Target: DUF365 domain-containing protein, from Methanosarcinales
Target sequence: MTLSSPFAVIYPLPSHLASRILNGKKSVFVKYPTHETISPKLASCKKLLFYISSSNKEIAGEADIVSIKLMILSDGVSEYGNRLFLTGDELREYSGGRDNKKMMVFVLGEIAKYPEAKCLGRGITMVGEYMSKEEYDDLVGDLI
Starting binder sequence: GVSEDEYKELLQTFELIRERMKEKGKKFKISIKDYYRMKRSNSRKAFIEFLDKLEEILEELDN

In silico complex, binder last:
Amino acid sequence: MTLSSPFAVIYPLPSHLASRILNGKKSVFVKYPTHETISPKLASCKKLLFYISSSNKEIAGEADIVSIKLMILSDGVSEYGNRLFLTGDELREYSGGRDNKKMMVFVLGEIAKYPEAKCLGRGITMVGEYMSKEEYDDLVGDLI
Amino acid sequence: GVSEDEYKELLQTFELIRERMKEKGKKFKISIKDYYRMKRSNSRKAFIEFLDKLEEILEELDN
């Protein structure tokens, strides 16, 4: 069987930052990629899942990926303002001198906090991990 | 600087990639001593450089 493109991407976040998105207050996530490009695997993803850092390997919620754009920090702040999940000061600290390097800007929709966190059962790297549709259905679906 | 939580996340990532490399029979060329040398510097730049190296290895692992 030829494996299809991934359906979802999982990123780890501290609980308090994930909560800003999952409670509906913030809708724009950012991440600096290793290369200033959006890979075909990432471009195929429909969902972003939020793994809680330093947790019992749990995913607290999900969102649809409406778009992913590459832009420098100042453009991201100008375009999205308070929709960004990080404050300006937090974003500059996260940047760590990469202000002129393009970051991935994820515009999110259909943000859903799970009633109970889903146990992934394994750790993930801080660079994120992809998930097939089958894996996503096994984790999140109640077998429709 | 770099927070302790960020260092913990990077260490966990290092260990996970090392295990995945071992599972696939591939040589993992970054040592735990390299990690602690990076951490002792307490430099955001060094942190990012170490993470970039790990990400390149992960890309090679995927193809």

Every complex here is a computer model, and every binding outcome is a prediction from such models, not a laboratory measurement.

Is predicted binding to the target diminished in the mutant with L to M at position 16, I to F at position 48 and L to Q at position 58?

Prediction: No; it is enhanced, and all three substitutions carry forward. On helix 1 of the binder, L16 packs on the target's I124 and T125, and M16 adds G123. On helix 3, I48 packs on the target's R98, and F48 also reaches Y94. L58, also on helix 3, only packs on V127, whereas Q58 keeps that contact and hydrogen-bonds to T125 and to the backbone of G128. A polar side chain probably suits this spot, but the three changes are not separated.

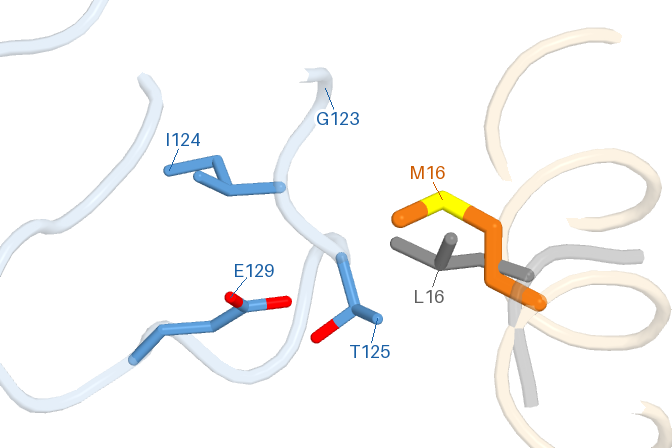
L to M at position 16 of the binder, with the old side chain in gray, the new one in orange and the target's G123, I124, T125 and E129 in blue. These views use one predicted model apiece and draw its polar contacts as dashes; a bond that most other predictions lack is treated as absent in the text.

Would T to P at position 13 together with Q to I at position 58 hurt how this binder sticks to the target?

Prediction: Yes, it's expected to hurt badly, so the parent sequence stays. In the parent, T13 on helix 1 packs on the target's T125 and M126 and hydrogen-bonds to the backbone of M126, while Q58 bonds to T125 and G128. The mutant's modeled placement is too uncertain to read contacts from. Proline tends to disrupt a helix and isoleucine cannot replace glutamine's hydrogen bonds, so either change could contribute.

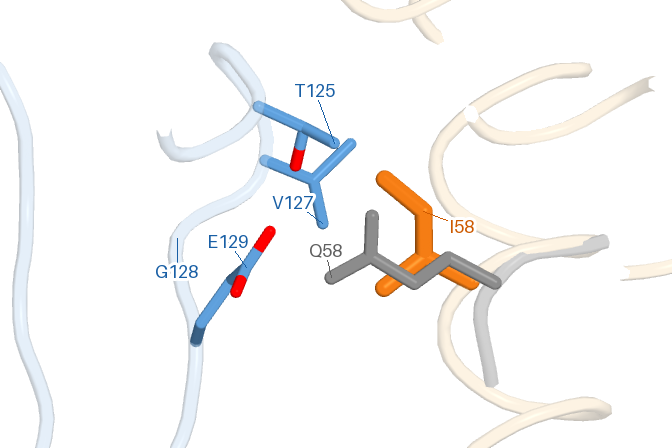
Q to I at position 58, laid onto the earlier design's pose, near the target's T125, V127, G128 and E129.

How would you describe the impact of S to E at position 41 plus D to L at position 62 on binding?

Prediction: Negative, most likely, and the parent sequence is kept. Position 41, on helix 2, has no steady contact with the target before or after. At position 62, near the end of helix 3, the backbone hydrogen bond to the target's K41 survives, and L62 even gains packing on Y130. The contacts therefore don't explain the loss. One possibility is that removing D62's negative charge near the positive K41 costs something.

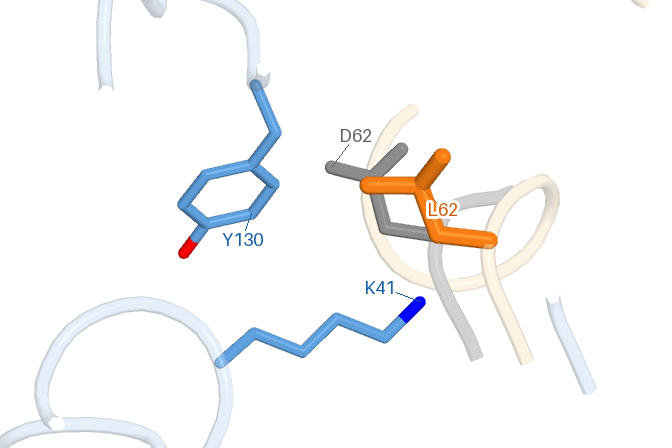
D to L at position 62 of the binder, beside the target's K41 and Y130.

In terms of predicted binding, is the E to K mutant at position 23 an improvement or a regression over the parent sequence?

Prediction: Neither; it performs on par, and the parent sequence stays. Position 23 is on helix 1, and neither E23 nor K23 makes a steady contact with the target. Even a full reversal of charge seems to matter little here, presumably because nothing on the target is close enough to respond.

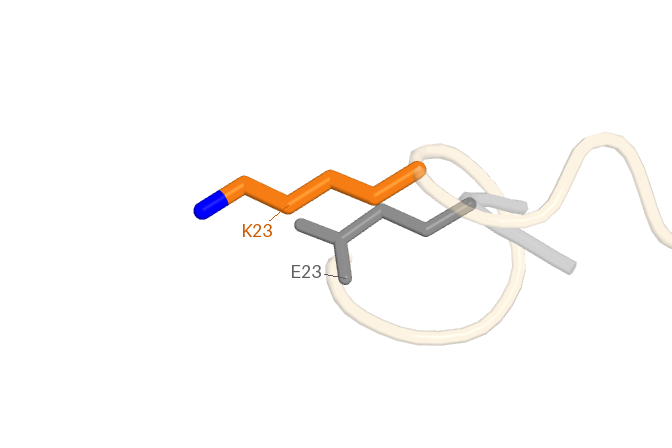
E to K at position 23 of the binder, where no target residue lies close enough to be drawn.

Is predicted binding to the target diminished in the mutant with E to D at position 55 and Q to S at position 58?

Prediction: Yes, diminished, so neither substitution is kept. Both positions are on helix 3. D55 still hydrogen-bonds to the target's T34 and packs on T34 and V127. S58 loses the bonds Q58 makes to T125 and G128 and only grazes V127. A new salt bridge from the binder's D62 to K41 does not make up the difference. Serine's shorter side chain is the likelier culprit, though the pair is tested together.

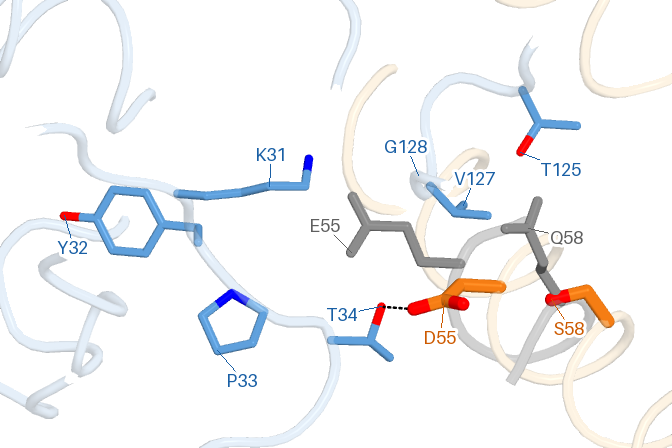
E to D at position 55 and Q to S at position 58, with the target's K31, Y32, P33, T34, T125, V127 and G128.

Would L to M at position 10 and E to K at position 56 hurt how this binder sticks to the target?

Prediction: No, likely no real effect, and the parent sequence stays. On helix 1, M10 packs on the target's M126 just as L10 does, one flexible nonpolar side chain standing in for another. On helix 3, E56 packs on T34, and K56 covers both T34 and H35. Elsewhere, the binder's L51 loses its packing on M126, perhaps offsetting that small gain.

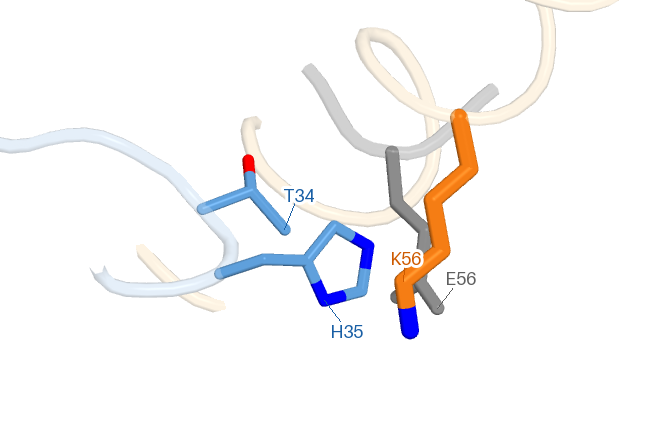
E to K at position 56 of the binder, next to the target's T34 and H35.

How would you describe the impact of Q to N at position 58 on binding?

Prediction: Negative, most likely, and Q58 stays. This single substitution isolates the position. N58 still packs on the target's V127 but loses the hydrogen bonds to T125 and to the backbone of G128. Asparagine carries the same amide group on a shorter side chain, so reach probably matters here as well as polarity. D62 again gains a salt bridge with K41, without rescuing the mutant.

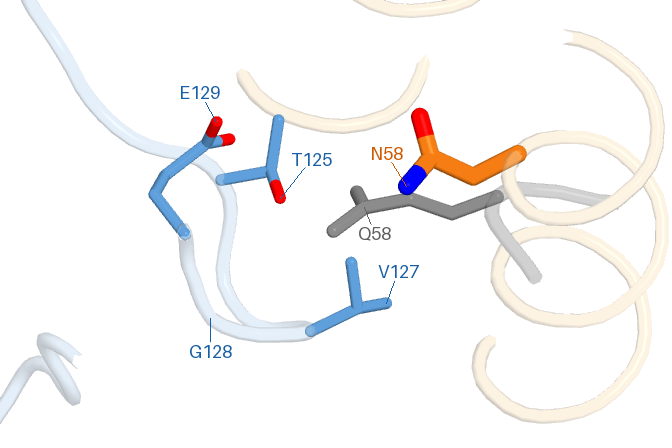
Q to N at position 58 of the binder, facing the target's T125, V127, G128 and E129.

In terms of predicted binding, is the mutant with L to M at position 10 and M to Y at position 16 an improvement or a regression over the parent sequence?

Prediction: A regression, and a large one; the parent sequence stays. L10 packs on the target's M126, and M16 packs on G123, I124 and T125. The mutant has no dependable modeled placement, so its new contacts cannot be read. Because L10M was also part of a neutral pair, suspicion falls on Y16, whose bulky, rigid ring may not fit where flexible methionine does.

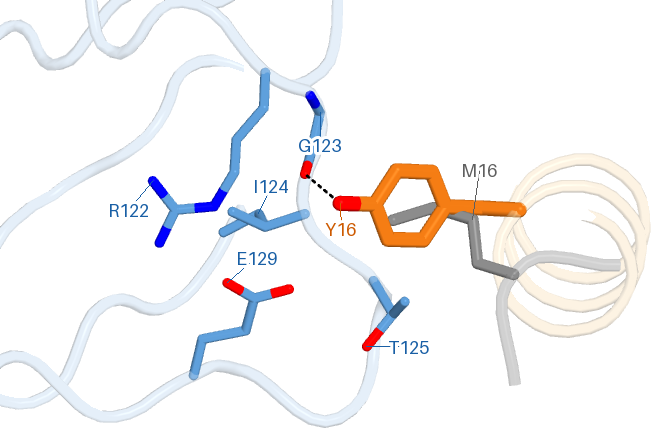
M to Y at position 16 of the binder, near the target's R122, G123, I124, T125 and E129.

Is predicted binding to the target diminished in the mutant with R to K at position 44 and E to D at position 56?

Prediction: No; it is enhanced, and both substitutions carry forward. On helix 3, R44 packs on the target's E93 and forms a salt bridge with it. K44 keeps the salt bridge and adds a hydrogen bond to E93's backbone. E56 packs on T34, while D56 hydrogen-bonds to H35 instead. The new polar contacts plausibly help, but the two changes are not tested apart.

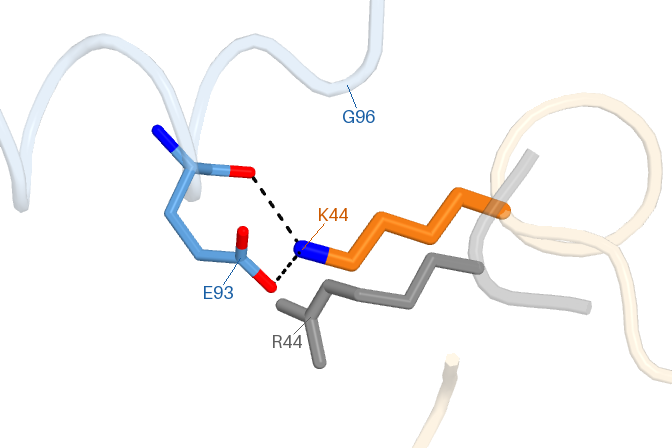
R to K at position 44 of the binder, with the target's E93 and G96.

Would F to Y at position 48 and Q to F at position 58 hurt how this binder sticks to the target?

Prediction: Yes, it's expected to hurt badly, and the parent sequence stays. Y48 packs on the target's R98 as F48 does. F58 packs on V127 and E129 but gives up Q58's hydrogen bonds to T125 and G128. A nonpolar ring cannot replace those bonds, which probably accounts for much of the loss, though Y48 is not cleared.

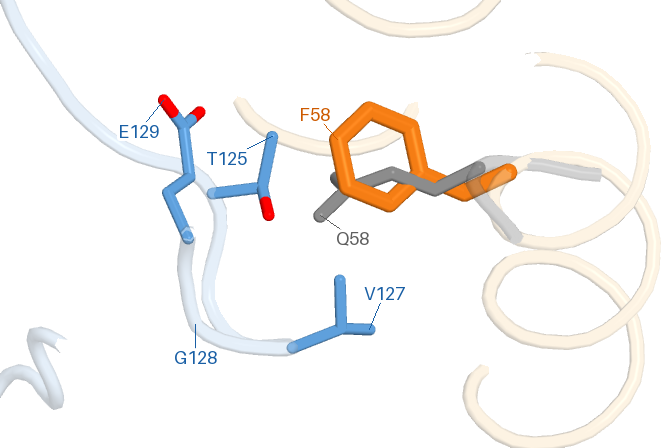
Q to F at position 58 of the binder, beside the target's T125, V127, G128 and E129.

How would you describe the impact of E to D at position 9, L to F at position 10 and E to G at position 55 on binding?

Prediction: Negligible, most likely, and none of the three is kept. D9 packs on the target's M126 as E9 does, while F10 only grazes it. G55, with no side chain to offer, loses the hydrogen bond to T34. The binder's D52 also drops its bond to T34 but gains a salt bridge with K101, and F48 reaches G96. These gains may balance the losses.

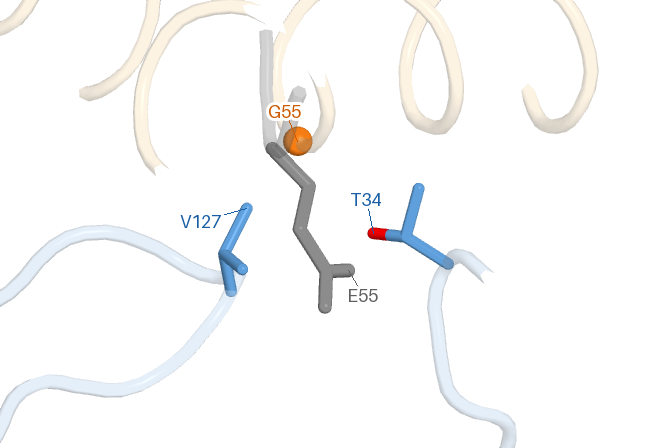
E to G at position 55 of the binder, close to the target's T34 and V127.

In terms of predicted binding, is the mutant with L to A at position 10, K to M at position 44 and F to H at position 48 an improvement or a regression over the parent sequence?

Prediction: Neither; it performs on par, and the parent sequence stays. A10 scarcely meets the target's M126. M44 trades the charged contacts with E93 for packing on G96. H48 still packs on R98 and adds a hydrogen bond to it. Several other helix 3 contacts also disappear, so the contacts alone don't explain why the mutant holds level.

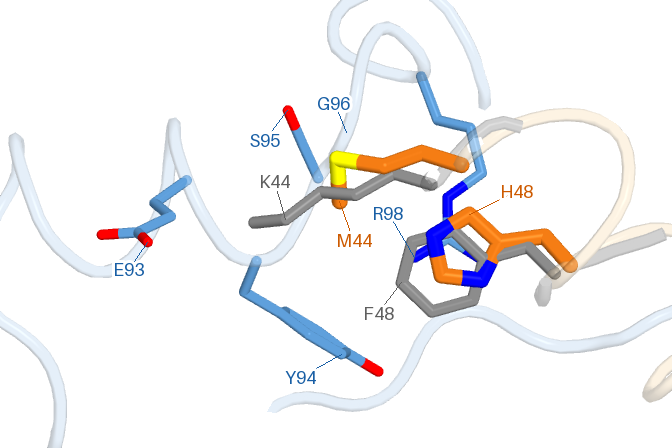
K to M at position 44 and F to H at position 48, with the target's E93, Y94, S95, G96 and R98.

Is predicted binding to the target diminished in the mutant with L to I at position 10 and I to T at position 17?

Prediction: Yes, diminished, and the parent sequence stays. I10 still packs on the target's M126. I17, also on helix 1, packs on T125, but the smaller, more polar T17 makes no steady contact. Q58's hydrogen bonds to T125 and G128 vanish too. Losing nonpolar surface at position 17 is a plausible cause, though the pair is not separated.

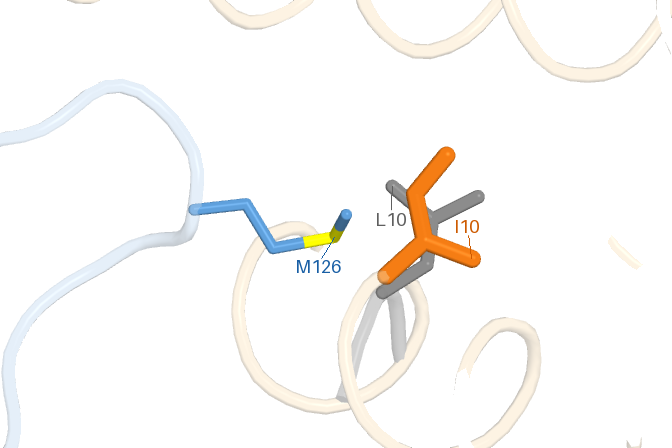
L to I at position 10 of the binder, against the target's M126.

Would G to Q at position 1 and F to A at position 48 hurt how this binder sticks to the target?

Prediction: No, likely no real effect, and the parent sequence stays. In the loop at the start of the binder, G1 only skims the target's E93, whereas Q1 forms a backbone hydrogen bond to it. A48 still packs on R98 despite its small size, and K44 gains packing on E93 and G96. Those additions may compensate for the lost ring.

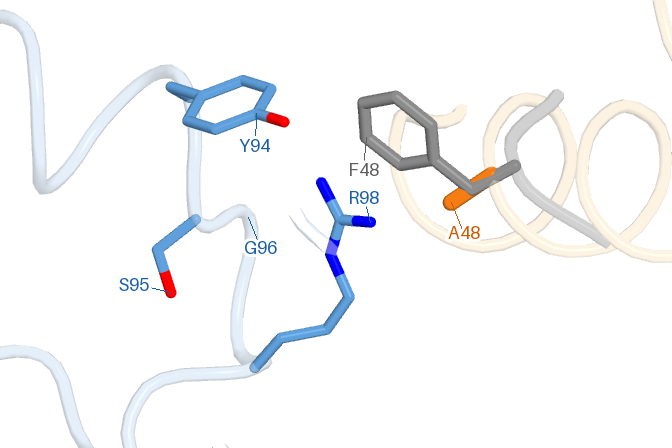
F to A at position 48 of the binder, near the target's Y94, S95, G96 and R98.

How would you describe the impact of E to H at position 9 on binding?

Prediction: Positive, most likely, and H9 carries forward. On helix 1, E9 packs only on the target's M126. H9 packs on both P12 and M126 and hydrogen-bonds to the backbone of I124. M16 loses its contact with G123, seemingly a small price. An aromatic ring that can also hydrogen-bond appears to suit this mostly nonpolar patch better than a negative charge, and this substitution is tested alone.

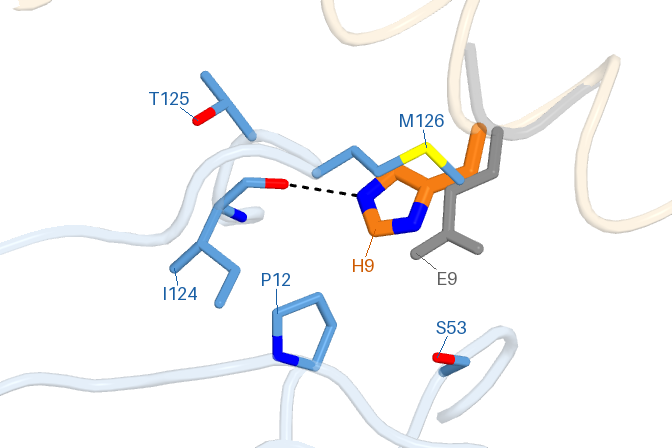
E to H at position 9 of the binder, with the target's P12, S53, I124, T125 and M126.

In terms of predicted binding, is the mutant with H to Y at position 9 and L to Y at position 51 an improvement or a regression over the parent sequence?

Prediction: An improvement, and both substitutions carry forward. Y9 keeps the contacts with the target's P12 and M126 and the hydrogen bond to I124's backbone, and adds packing on S53 and T125. On helix 3, L51 packs on M126, while Y51 covers V127 as well. The larger aromatic side chains probably help by covering more of the target, but their shares are not separated.

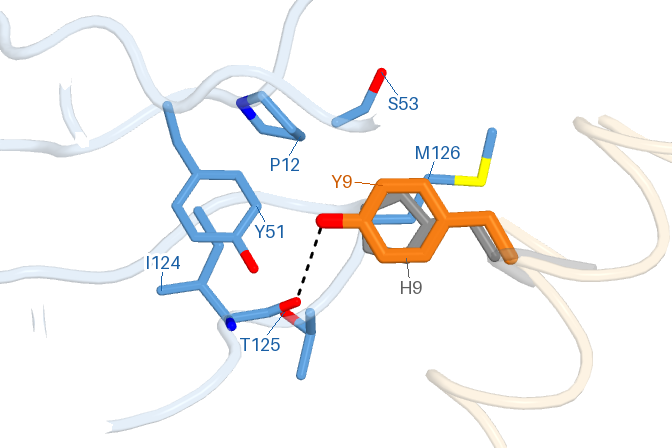
H to Y at position 9 of the binder, among the target's P12, Y51, S53, I124, T125 and M126.

This last mutant is the best design overall, predicted to bind far better than the starting binder. It differs from the start at positions 9, 16, 44, 48, 51, 56 and 58.

Final binder sequence: GVSEDEYKYLLQTFEMIRERMKEKGKKFKISIKDYYRMKRSNSKKAFFEFYDKLEDIQEELDN

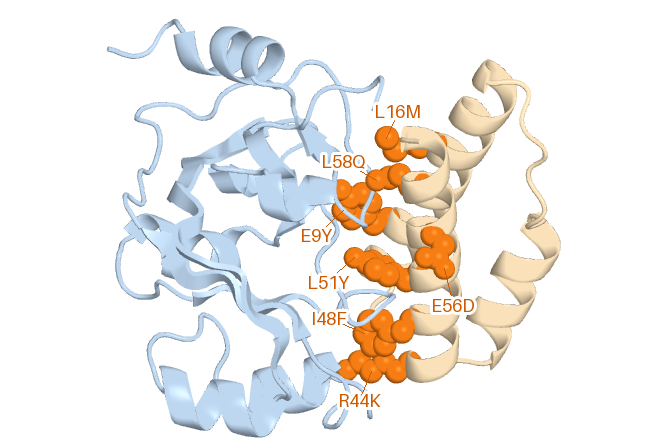
The whole final complex, with the target in pale blue, the binder in pale orange and the side chains that differ from the start as orange spheres.

What does this target want from a binder? The predictions favor two helices gripping the stretch from I124 to G128. On helix 1, position 9 favors an aromatic side chain that can also hydrogen-bond; H alone helps, and Y does well alongside Y51. Position 16 favors a flexible nonpolar side chain, and Y there is suspect. Nonpolar I17 looks worth keeping, and proline at position 13 is best avoided, though both warnings come from paired changes. Position 10 is forgiving: M, F and A all appear in neutral mutants.

On helix 3, position 58 gives the clearest lesson: keep Q, since N alone weakens predicted binding and every mutant with I, S or F there also does worse. Y51 offers broad nonpolar cover. K44 and D56 arrive together in a better design, pairing with E93 and H35, yet M44 appears in a neutral mutant, so the charge at 44 may not be essential. Position 48 also looks tolerant, as H and A both appear in neutral mutants. Near K41, keeping the negative D62 seems prudent. Position 23, away from the target, offers little to gain.